# Replacements in a minibinder against an archaeal Toprim domain-containing protein

The target is a Toprim domain-containing protein from a Candidatus Bathyarchaeota archaeon.

Target sequence: MKLSHQRKEALNELKQLLCELDKYVDVVIVEGLRDVESVKALGCTANLDVLSHTGVNDFDLADELTAKYSNVLVLTDFDEEGLNLNKRFTGILEHKGAHVETGLRLRIGRLMAQIGVYAIESLDNIADTSV

Starting binder sequence: HHHLTPAQRERRRERREDLFMERVFFKAGKAGDRIRAALEENGDSEEAEEKFREILEELIAAIEELAEEYEEEEEEEEEEEEQ

Predicted complex (target, then binder):
Amino acid sequence: MKLSHQRKEALNELKQLLCELDKYVDVVIVEGLRDVESVKALGCTANLDVLSHTGVNDFDLADELTAKYSNVLVLTDFDEEGLNLNKRFTGILEHKGAHVETGLRLRIGRLMAQIGVYAIESLDNIADTSV
Amino acid sequence: HHHLTPAQRERRRERREDLFMERVFFKAGKAGDRIRAALEENGDSEEAEEKFREILEELIAAIEELAEEYEEEEEEEEEEEEQ
Repeated sequence: MKLSHQRKEALNELKQLLCELDKYVDVVIVEGLRDVESVKALGCTANLDVLSHTGVNDFDLADELTAKYSNVLVLTDFDEEGLNLNKRFTGILEHKGAHVETGLRLRIGRLMAQIGVYAIESLDNIADTSV
Repeated sequence: HHHLTPAQRERRRERREDLFMERVFFKAGKAGDRIRAALEENGDSEEAEEKFREILEELIAAIEELAEEYEEEEEEEEEEEEQ
């Protein structure tokens, strides 16, 4: 399937944003390791961590993150469960003193919607269409 | 305990707005997907028009529910800030 001009332009913009992401945030938090692989494939330059750690609850993870980092991007999927995770974890991080880049997440979500994907792990399936 | 600076209160409001907007975008995206599926099944028939109307009505109801929830959160946060 060939991408429309608008979808290809959105994909290029997303890749450019991800490759400069370390200039905007200290860390990007995704749901799991498949998501890490997908954002790396598109050129993500920021530190990455996951929500799914064996034996670590969300409050303990937030403690570790806020001890190391000031600006956090929460990049869970843009389906209903991912939005719920985003709201919950954002609340925990902000309560603990981190700044969460919710505007940047919204911008990325709009680009992903223009491309036609809603799950972070789906990004690797479309990475080679821009070549 | 709740001694927020003006900048902290603005950031709290911006965060509430961003979280609200991403849910609106999610609902709109799902409605769009359903409209495209209805076109593929029915073309531009009378059945497709009925499905479009139904999808839009459900979207409007969902957005109204989100807006009500947002207004409740806004009021709660403003009351806390006035303490």

All structures and binding effects here come from computation, not experiment.

## Round 1: E22R+F25Y+G29M

E22R+F25Y+G29M is predicted to diminish binding sharply. In the parent, Glu22 on the first helix forms a salt bridge with target Arg105 and a hydrogen bond with Asn86. Binder Phe25 rests against target Leu106 and Arg110, while Gly29 grazes target Tyr118. The variant has no reliable placement, possibly because Arg22 would face another positive charge.

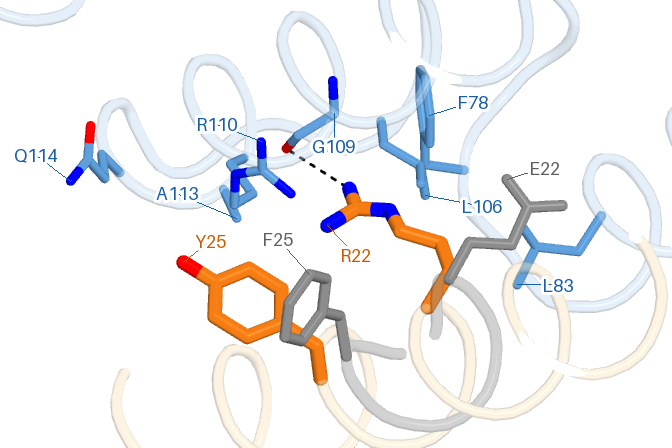
E22R and F25Y near target Leu83, Leu106 and Arg110, with old side chains gray, new ones orange and target residues blue. The close-ups each come from a single predicted structure, whose polar contacts are dashed; some don't hold up in repeat predictions, and the text doesn't count them.

## Round 2: E22K+R23L

A large predicted loss of binding follows E22K+R23L. Lysine reverses the charge facing target Arg105, and leucine cannot make the hydrogen bond from binder Arg23 to target Asn84. Either could explain the uncertain docking.

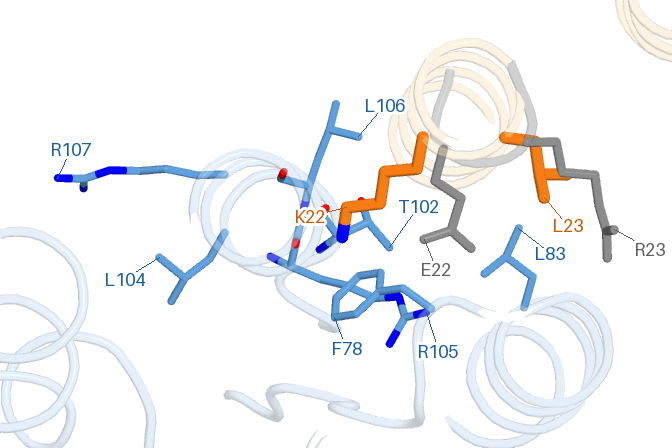
E22K and R23L laid onto the parent's pose, near target Leu83 and Arg105.

## Round 3: L19Q+F25M

L19Q+F25M leaves predicted binding about the same. Binder Gln19 lies against target Lys87, as leucine did. Flexible, greasy Met25 keeps phenylalanine's contacts with target Leu106 and Arg110 and adds Gly109. Elsewhere, gains such as a salt bridge from binder Lys27 to target Glu80 may offset Glu22's lost hydrogen bond to target Asn86.

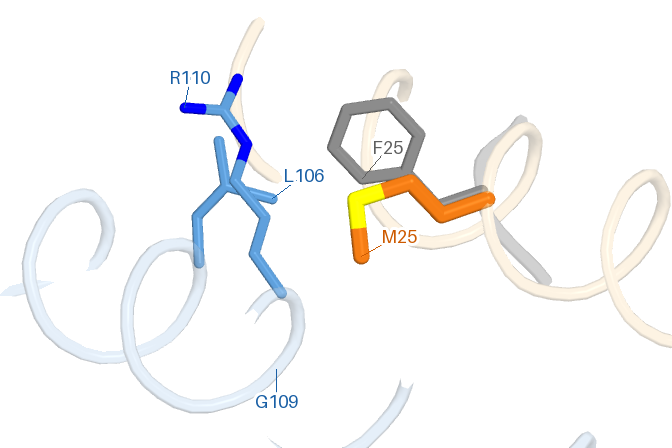
F25M beside target Leu106, Gly109 and Arg110.

## Round 4: F25H+G29T

With F25H+G29T, predicted binding hardly moves. The binder's smaller, more polar His25 keeps target Arg110 but loses Leu106, while Thr29 meets target Tyr118 more fully than glycine did. Binder Arg15 also loses its salt bridge to target Glu94. These changes may roughly cancel.

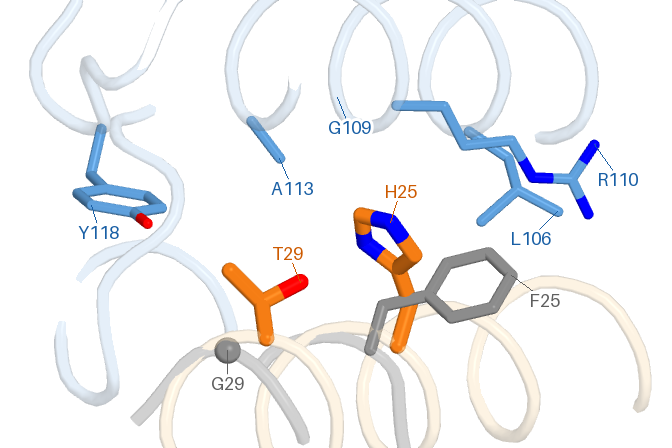
F25H and G29T near target Leu106, Arg110 and Tyr118.

## Round 5: E22Y+D33K

E22Y+D33K is predicted to diminish binding greatly. No dependable complex emerges. Binder Asp33 only brushes target Tyr118, so the likelier cause is position 22, where a bulky neutral ring replaces the charged partner of target Arg105.

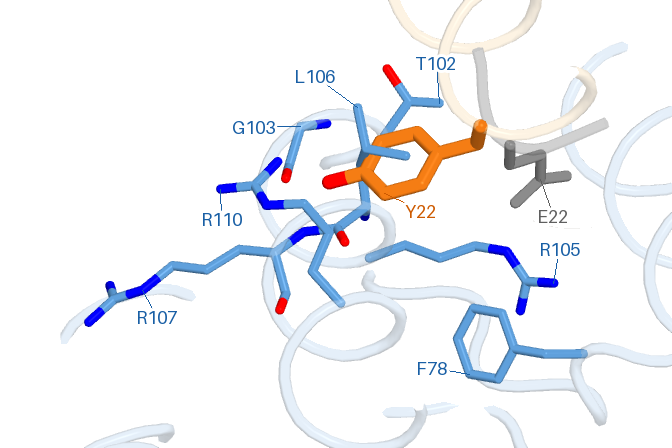
E22Y laid onto the parent's pose, near target Arg105 and Leu106.

## Round 6: D18T+E22S+D33L

Predicted binding falls steeply with D18T+E22S+D33L. In the parent, Asp18 hydrogen-bonds to target Thr102 and the Gly103 backbone. Changing it together with Glu22 may weaken neighboring polar anchors at once, but the placement is too uncertain to separate their effects from that of Leu33.

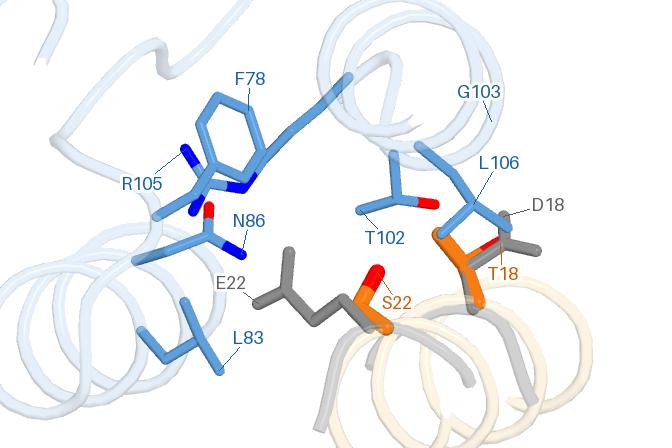
D18T and E22S laid onto the parent's pose, near target Asn86, Thr102 and Arg105.

## Round 7: R11L+D18F+D33H

R11L+D18F+D33H is expected to diminish binding severely. Its docking is unresolved even though the binder retains Glu22. Phenylalanine cannot reproduce Asp18's side-chain hydrogen bonding, a plausible cause, although replacing binder Arg11 beside target His99 or Asp33 beside target Tyr118 could contribute.

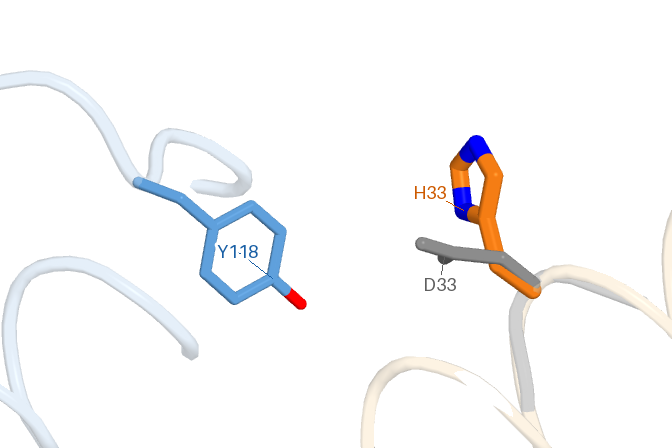
D33H laid onto the parent's pose, beside target Tyr118.

## Round 8: E22K+R23H

For E22K+R23H, the prediction is much weaker binding. The binder again finds no convincing position. His23 can form hydrogen bonds, unlike round 2's leucine, yet the outcome is similar. Suspicion falls on the shared Lys22 facing target Arg105.

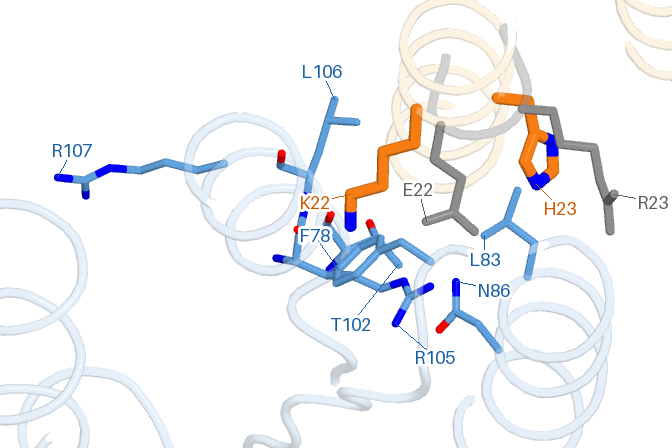
E22K and R23H laid onto the parent's pose, near target Leu83, Asn86 and Arg105.

## Round 9: R15N+E22R

R15N+E22R is predicted to diminish binding drastically. The binder docks differently: Asn15 hydrogen-bonds to target Arg107, whereas Arg15 paired with Glu94. Binder Arg22 forms a salt bridge with target Glu101 and touches Tyr24, Gly103 and Leu104. A new salt bridge need not compensate for losing the original arrangement.

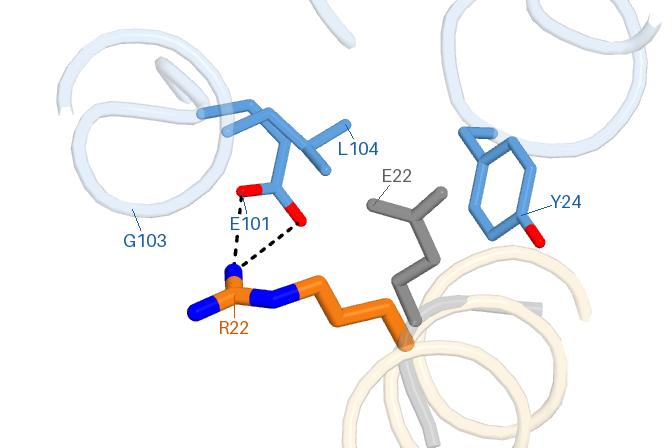
E22R with the old binder laid onto the new pose, near target Tyr24, Glu101, Gly103 and Leu104.

## Round 10: R11K+E22T

Modelled binding drops heavily with R11K+E22T. No trustworthy pose results. Lysine preserves the binder's positive charge near target His99, so short, neutral Thr22, which cannot form a salt bridge with target Arg105, seems the more disruptive replacement.

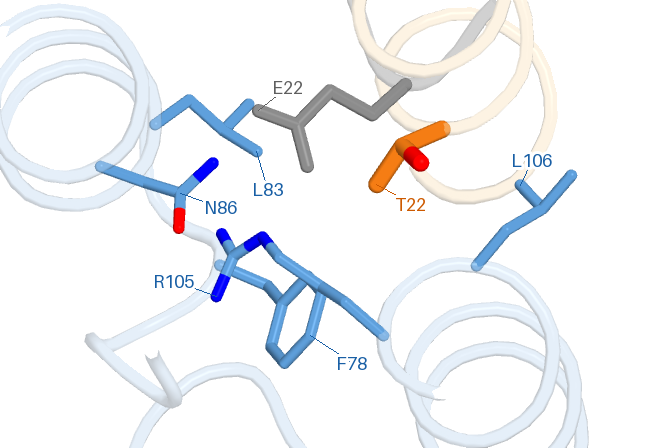
E22T near target Leu83, Asn86 and Arg105.

## Round 11: E22K+D33E

E22K+D33E is predicted to diminish binding by a wide margin. Docking is again uncertain. Because D33E merely lengthens an acid at the interface's edge, this is the clearest hint yet that a positive charge at binder position 22 suits target Arg105 poorly.

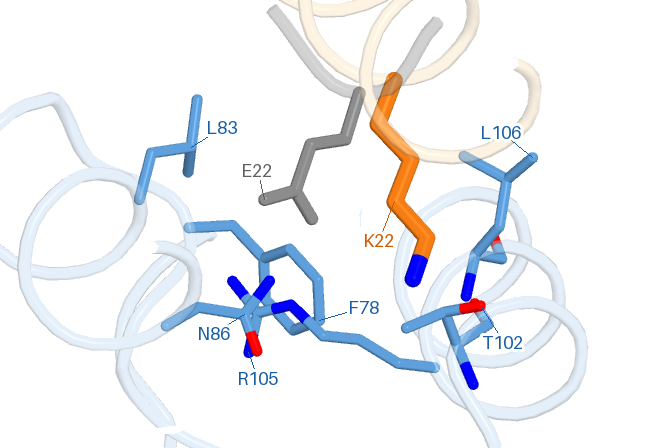
E22K laid onto the parent's pose, near target Asn86 and Arg105.

## Round 12: R15I+F25Y

R15I+F25Y is predicted to boost binding, and this variant becomes the parent. Binder Ile15 gives up arginine's salt bridge but still lies against target Thr90 and Glu94, where a compact hydrocarbon may fit their carbon atoms well. Binder Tyr25 keeps the ring contacts with target Leu106 and Arg110, and Arg23 gains a salt bridge to target Glu80. Neither replacement can be credited alone.

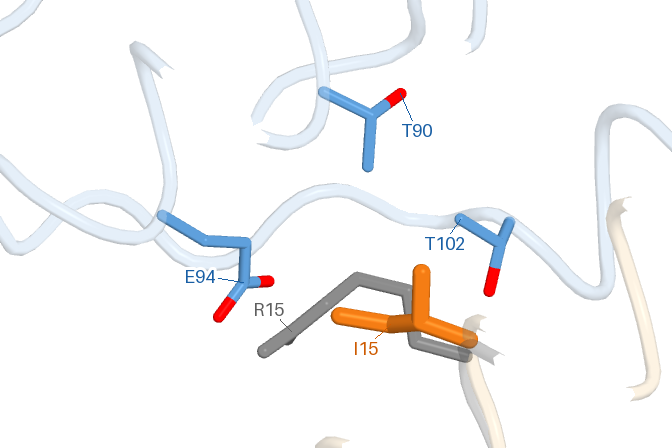
R15I beside target Thr90, Glu94 and Thr102.

## Round 13: R23V+G29I+K30Y

Against the new parent, R23V+G29I+K30Y is predicted to diminish binding. Short Val23 loses the binder's links to target Glu80 and Asn84 and scarcely reaches Leu83. Binder Ile29 trades a backbone hydrogen bond to target Tyr118 for packing. Binder Tyr30 keeps lysine's contact with target Tyr118 and adds Asp79 and the Phe78 backbone. These gains apparently fall short, especially as binder Met21 and Tyr25 both lose target Leu106.

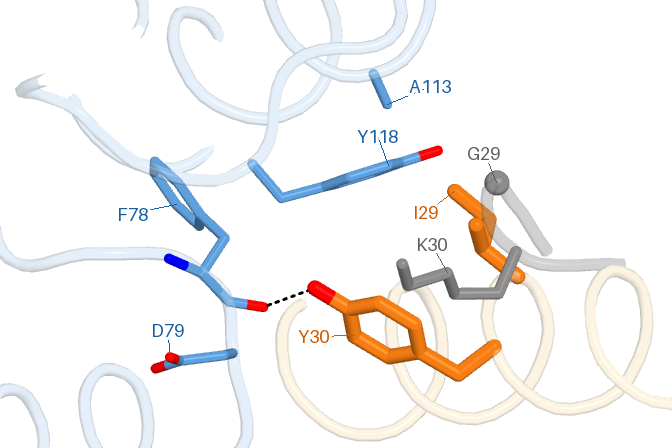
G29I and K30Y near target Phe78, Asp79 and Tyr118.

## Round 14: L19F+E22S

L19F+E22S has little effect on predicted binding, and the parent stays. Binder Ser22 loses the salt bridge and the Asn86 bond but still hydrogen-bonds to target Arg105. Where Leu19 touched only target Lys87, Phe19 also covers Leu83, Asn86, Thr90 and Thr102. That broader packing may compensate, so Glu22 appears replaceable in some settings.

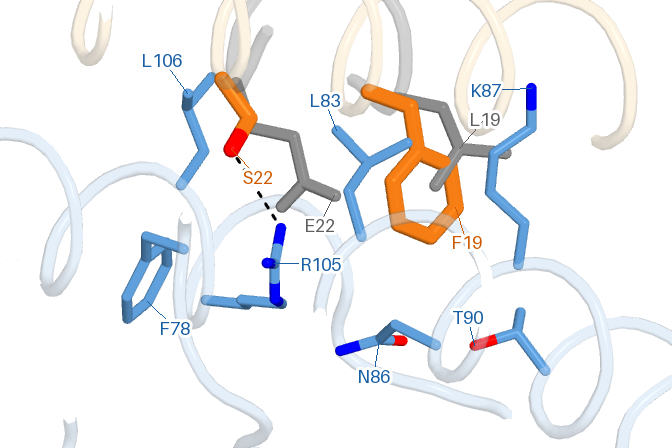
L19F and E22S near target Leu83, Lys87, Thr90 and Arg105.

## Round 15: L19P+R23D+R36F

L19P+R23D+R36F is predicted to diminish binding profoundly. The binder cannot be placed with confidence. Proline probably distorts its first helix, and Asp23 would repel target Glu80, which arginine attracted. Any benefit from moving the positive charge of binder Arg36 out of target Arg7's vicinity is hidden.

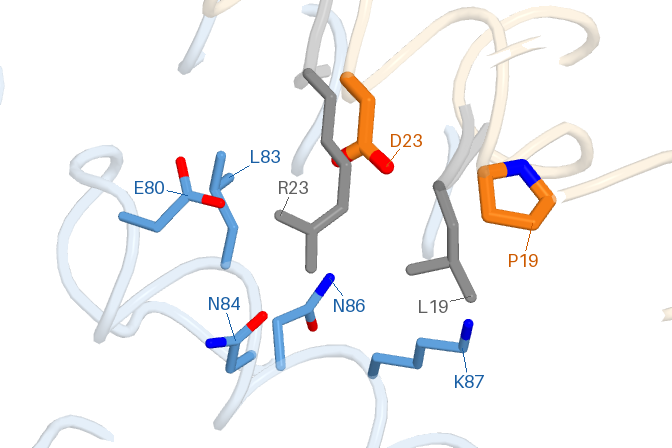
L19P and R23D laid onto the parent's pose, near target Glu80, Asn84 and Lys87.

## Round 16: I15T+D18Q

The prediction for I15T+D18Q is diminished binding. Binder Thr15 gains a hydrogen bond to target Glu94 but loses Thr90. Binder Gln18 preserves the hydrogen bonds to target Thr102 and Gly103 but loses Leu106. The binder's Arg11 salt bridge to target Glu94 and its Gly29 and Lys30 contacts with target Tyr118 also disappear, suggesting a looser fit along the helix.

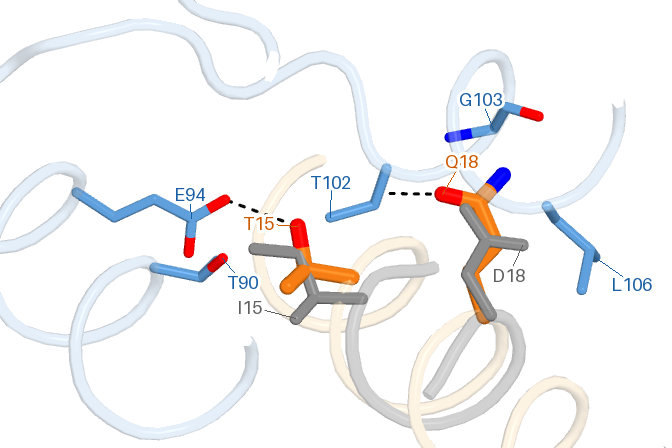
I15T and D18Q near target Thr90, Glu94, Thr102 and Gly103.

## Round 17: D18L+F26H+R36Q

Computed binding is far weaker with D18L+F26H+R36Q. No credible docking remains. Leu18 removes the binder's hydrogen-bonding side chain beside target Thr102, echoing round 7. Polar His26 may also be a poor substitute for phenylalanine against target Phe78, Leu83 and Tyr118, and the effect of binder Gln36 cannot be separated.

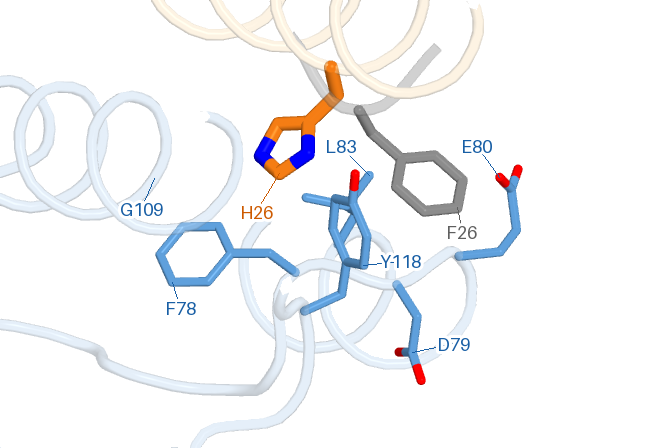
F26H laid onto the parent's pose, near target Phe78, Leu83 and Tyr118.

## Round 18: I15L+E22N

I15L+E22N is predicted to diminish binding markedly. Binder Leu15 keeps target Glu94 but exchanges Thr90 for Thr102. Binder Asn22 touches target Leu83 and Leu106 with no bond to Arg105 or Asn86, and Arg23 loses its salt bridge to target Glu80. Unlike round 14, this variant has neither a link from position 22 to target Arg105 nor Phe19's packing, which may explain the difference.

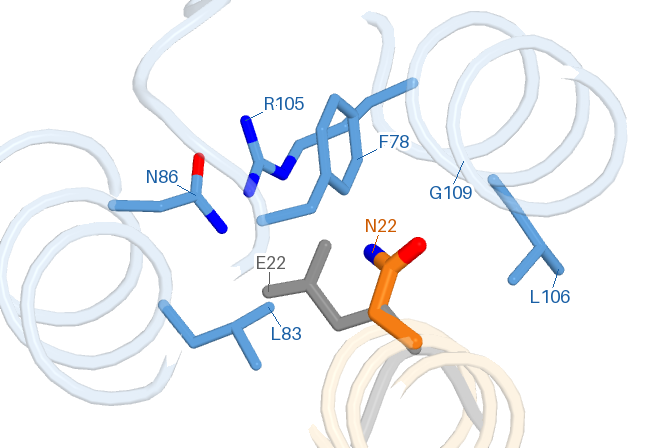
E22N near target Leu83, Asn86, Arg105 and Leu106.

## Round 19: L19Q+F26V+F52R

L19Q+F26V+F52R is predicted to boost binding, and all three replacements are kept. Binder Gln19 retains leucine's contact with target Lys87. Smaller Val26 keeps target Phe78 and Tyr118 but gives up Asp79 and Leu83. Position 52, on the binder's second helix, makes no lasting target contact as phenylalanine or arginine. The contacts do not explain the gain, and no replacement is isolated.

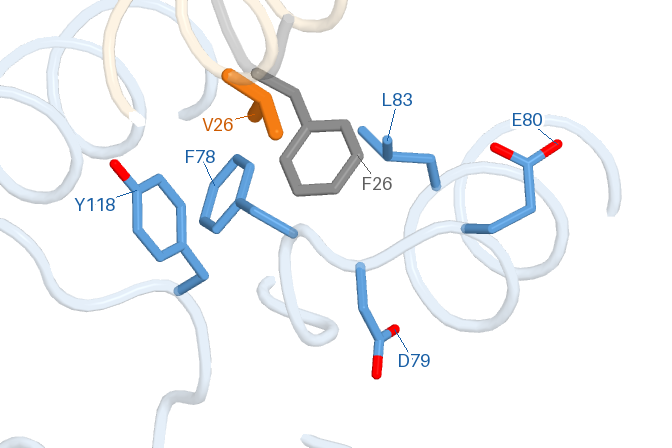
F26V near target Phe78, Leu83 and Tyr118.

## The resulting design

The best design overall carries R15I+L19Q+F25Y+F26V+F52R. It is predicted to bind far better than the starting design, with a confidently modelled interface.

Final binder sequence: HHHLTPAQRERRREIREDQFMERVYVKAGKAGDRIRAALEENGDSEEAEEKRREILEELIAAIEELAEEYEEEEEEEEEEEEQ

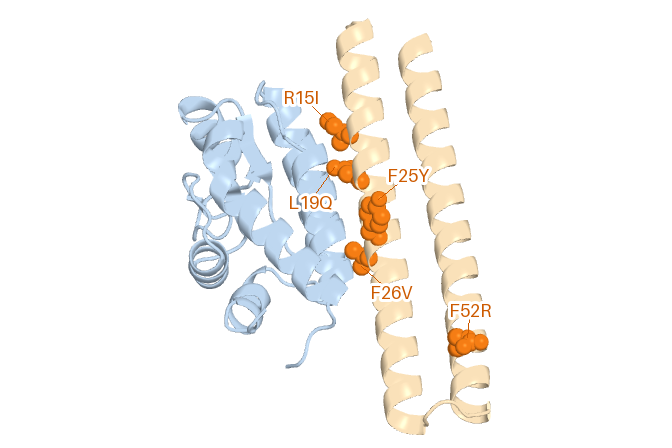
The final complex, with the target pale blue, the binder pale orange and side chains that differ from the start as orange spheres.

## What this target wants from a binder

The predictions favor one long helix with a polar center. Binder Asp18 hydrogen-bonds to target Thr102 and Gly103, Glu22 engages target Arg105 and Asn86, and Arg23 reaches target Glu80 and Asn84. Keeping an acid, an acid and a base at these positions is the safest choice, although Ser22 is tolerated alongside Phe19.

Around this center, the favored design uses nonpolar or aromatic side chains: Ile15 against target Thr90, Met21 and Tyr25 against target Leu106, and Val26 against target Phe78 and Tyr118. Binder position 19 accepts leucine or glutamine beside target Lys87. Binder Arg11 and second-helix Glu73 add salt bridges to target Glu94 and Lys87, respectively, while Gly29, Lys30 and Asp33 hydrogen-bond with target Tyr118.

The predictions disfavor a positive charge at binder position 22, a hydrophobic residue at 18, loss of arginine at 23 and proline within the helix. Every replacement comes in combination with others, so these preferences remain inferences.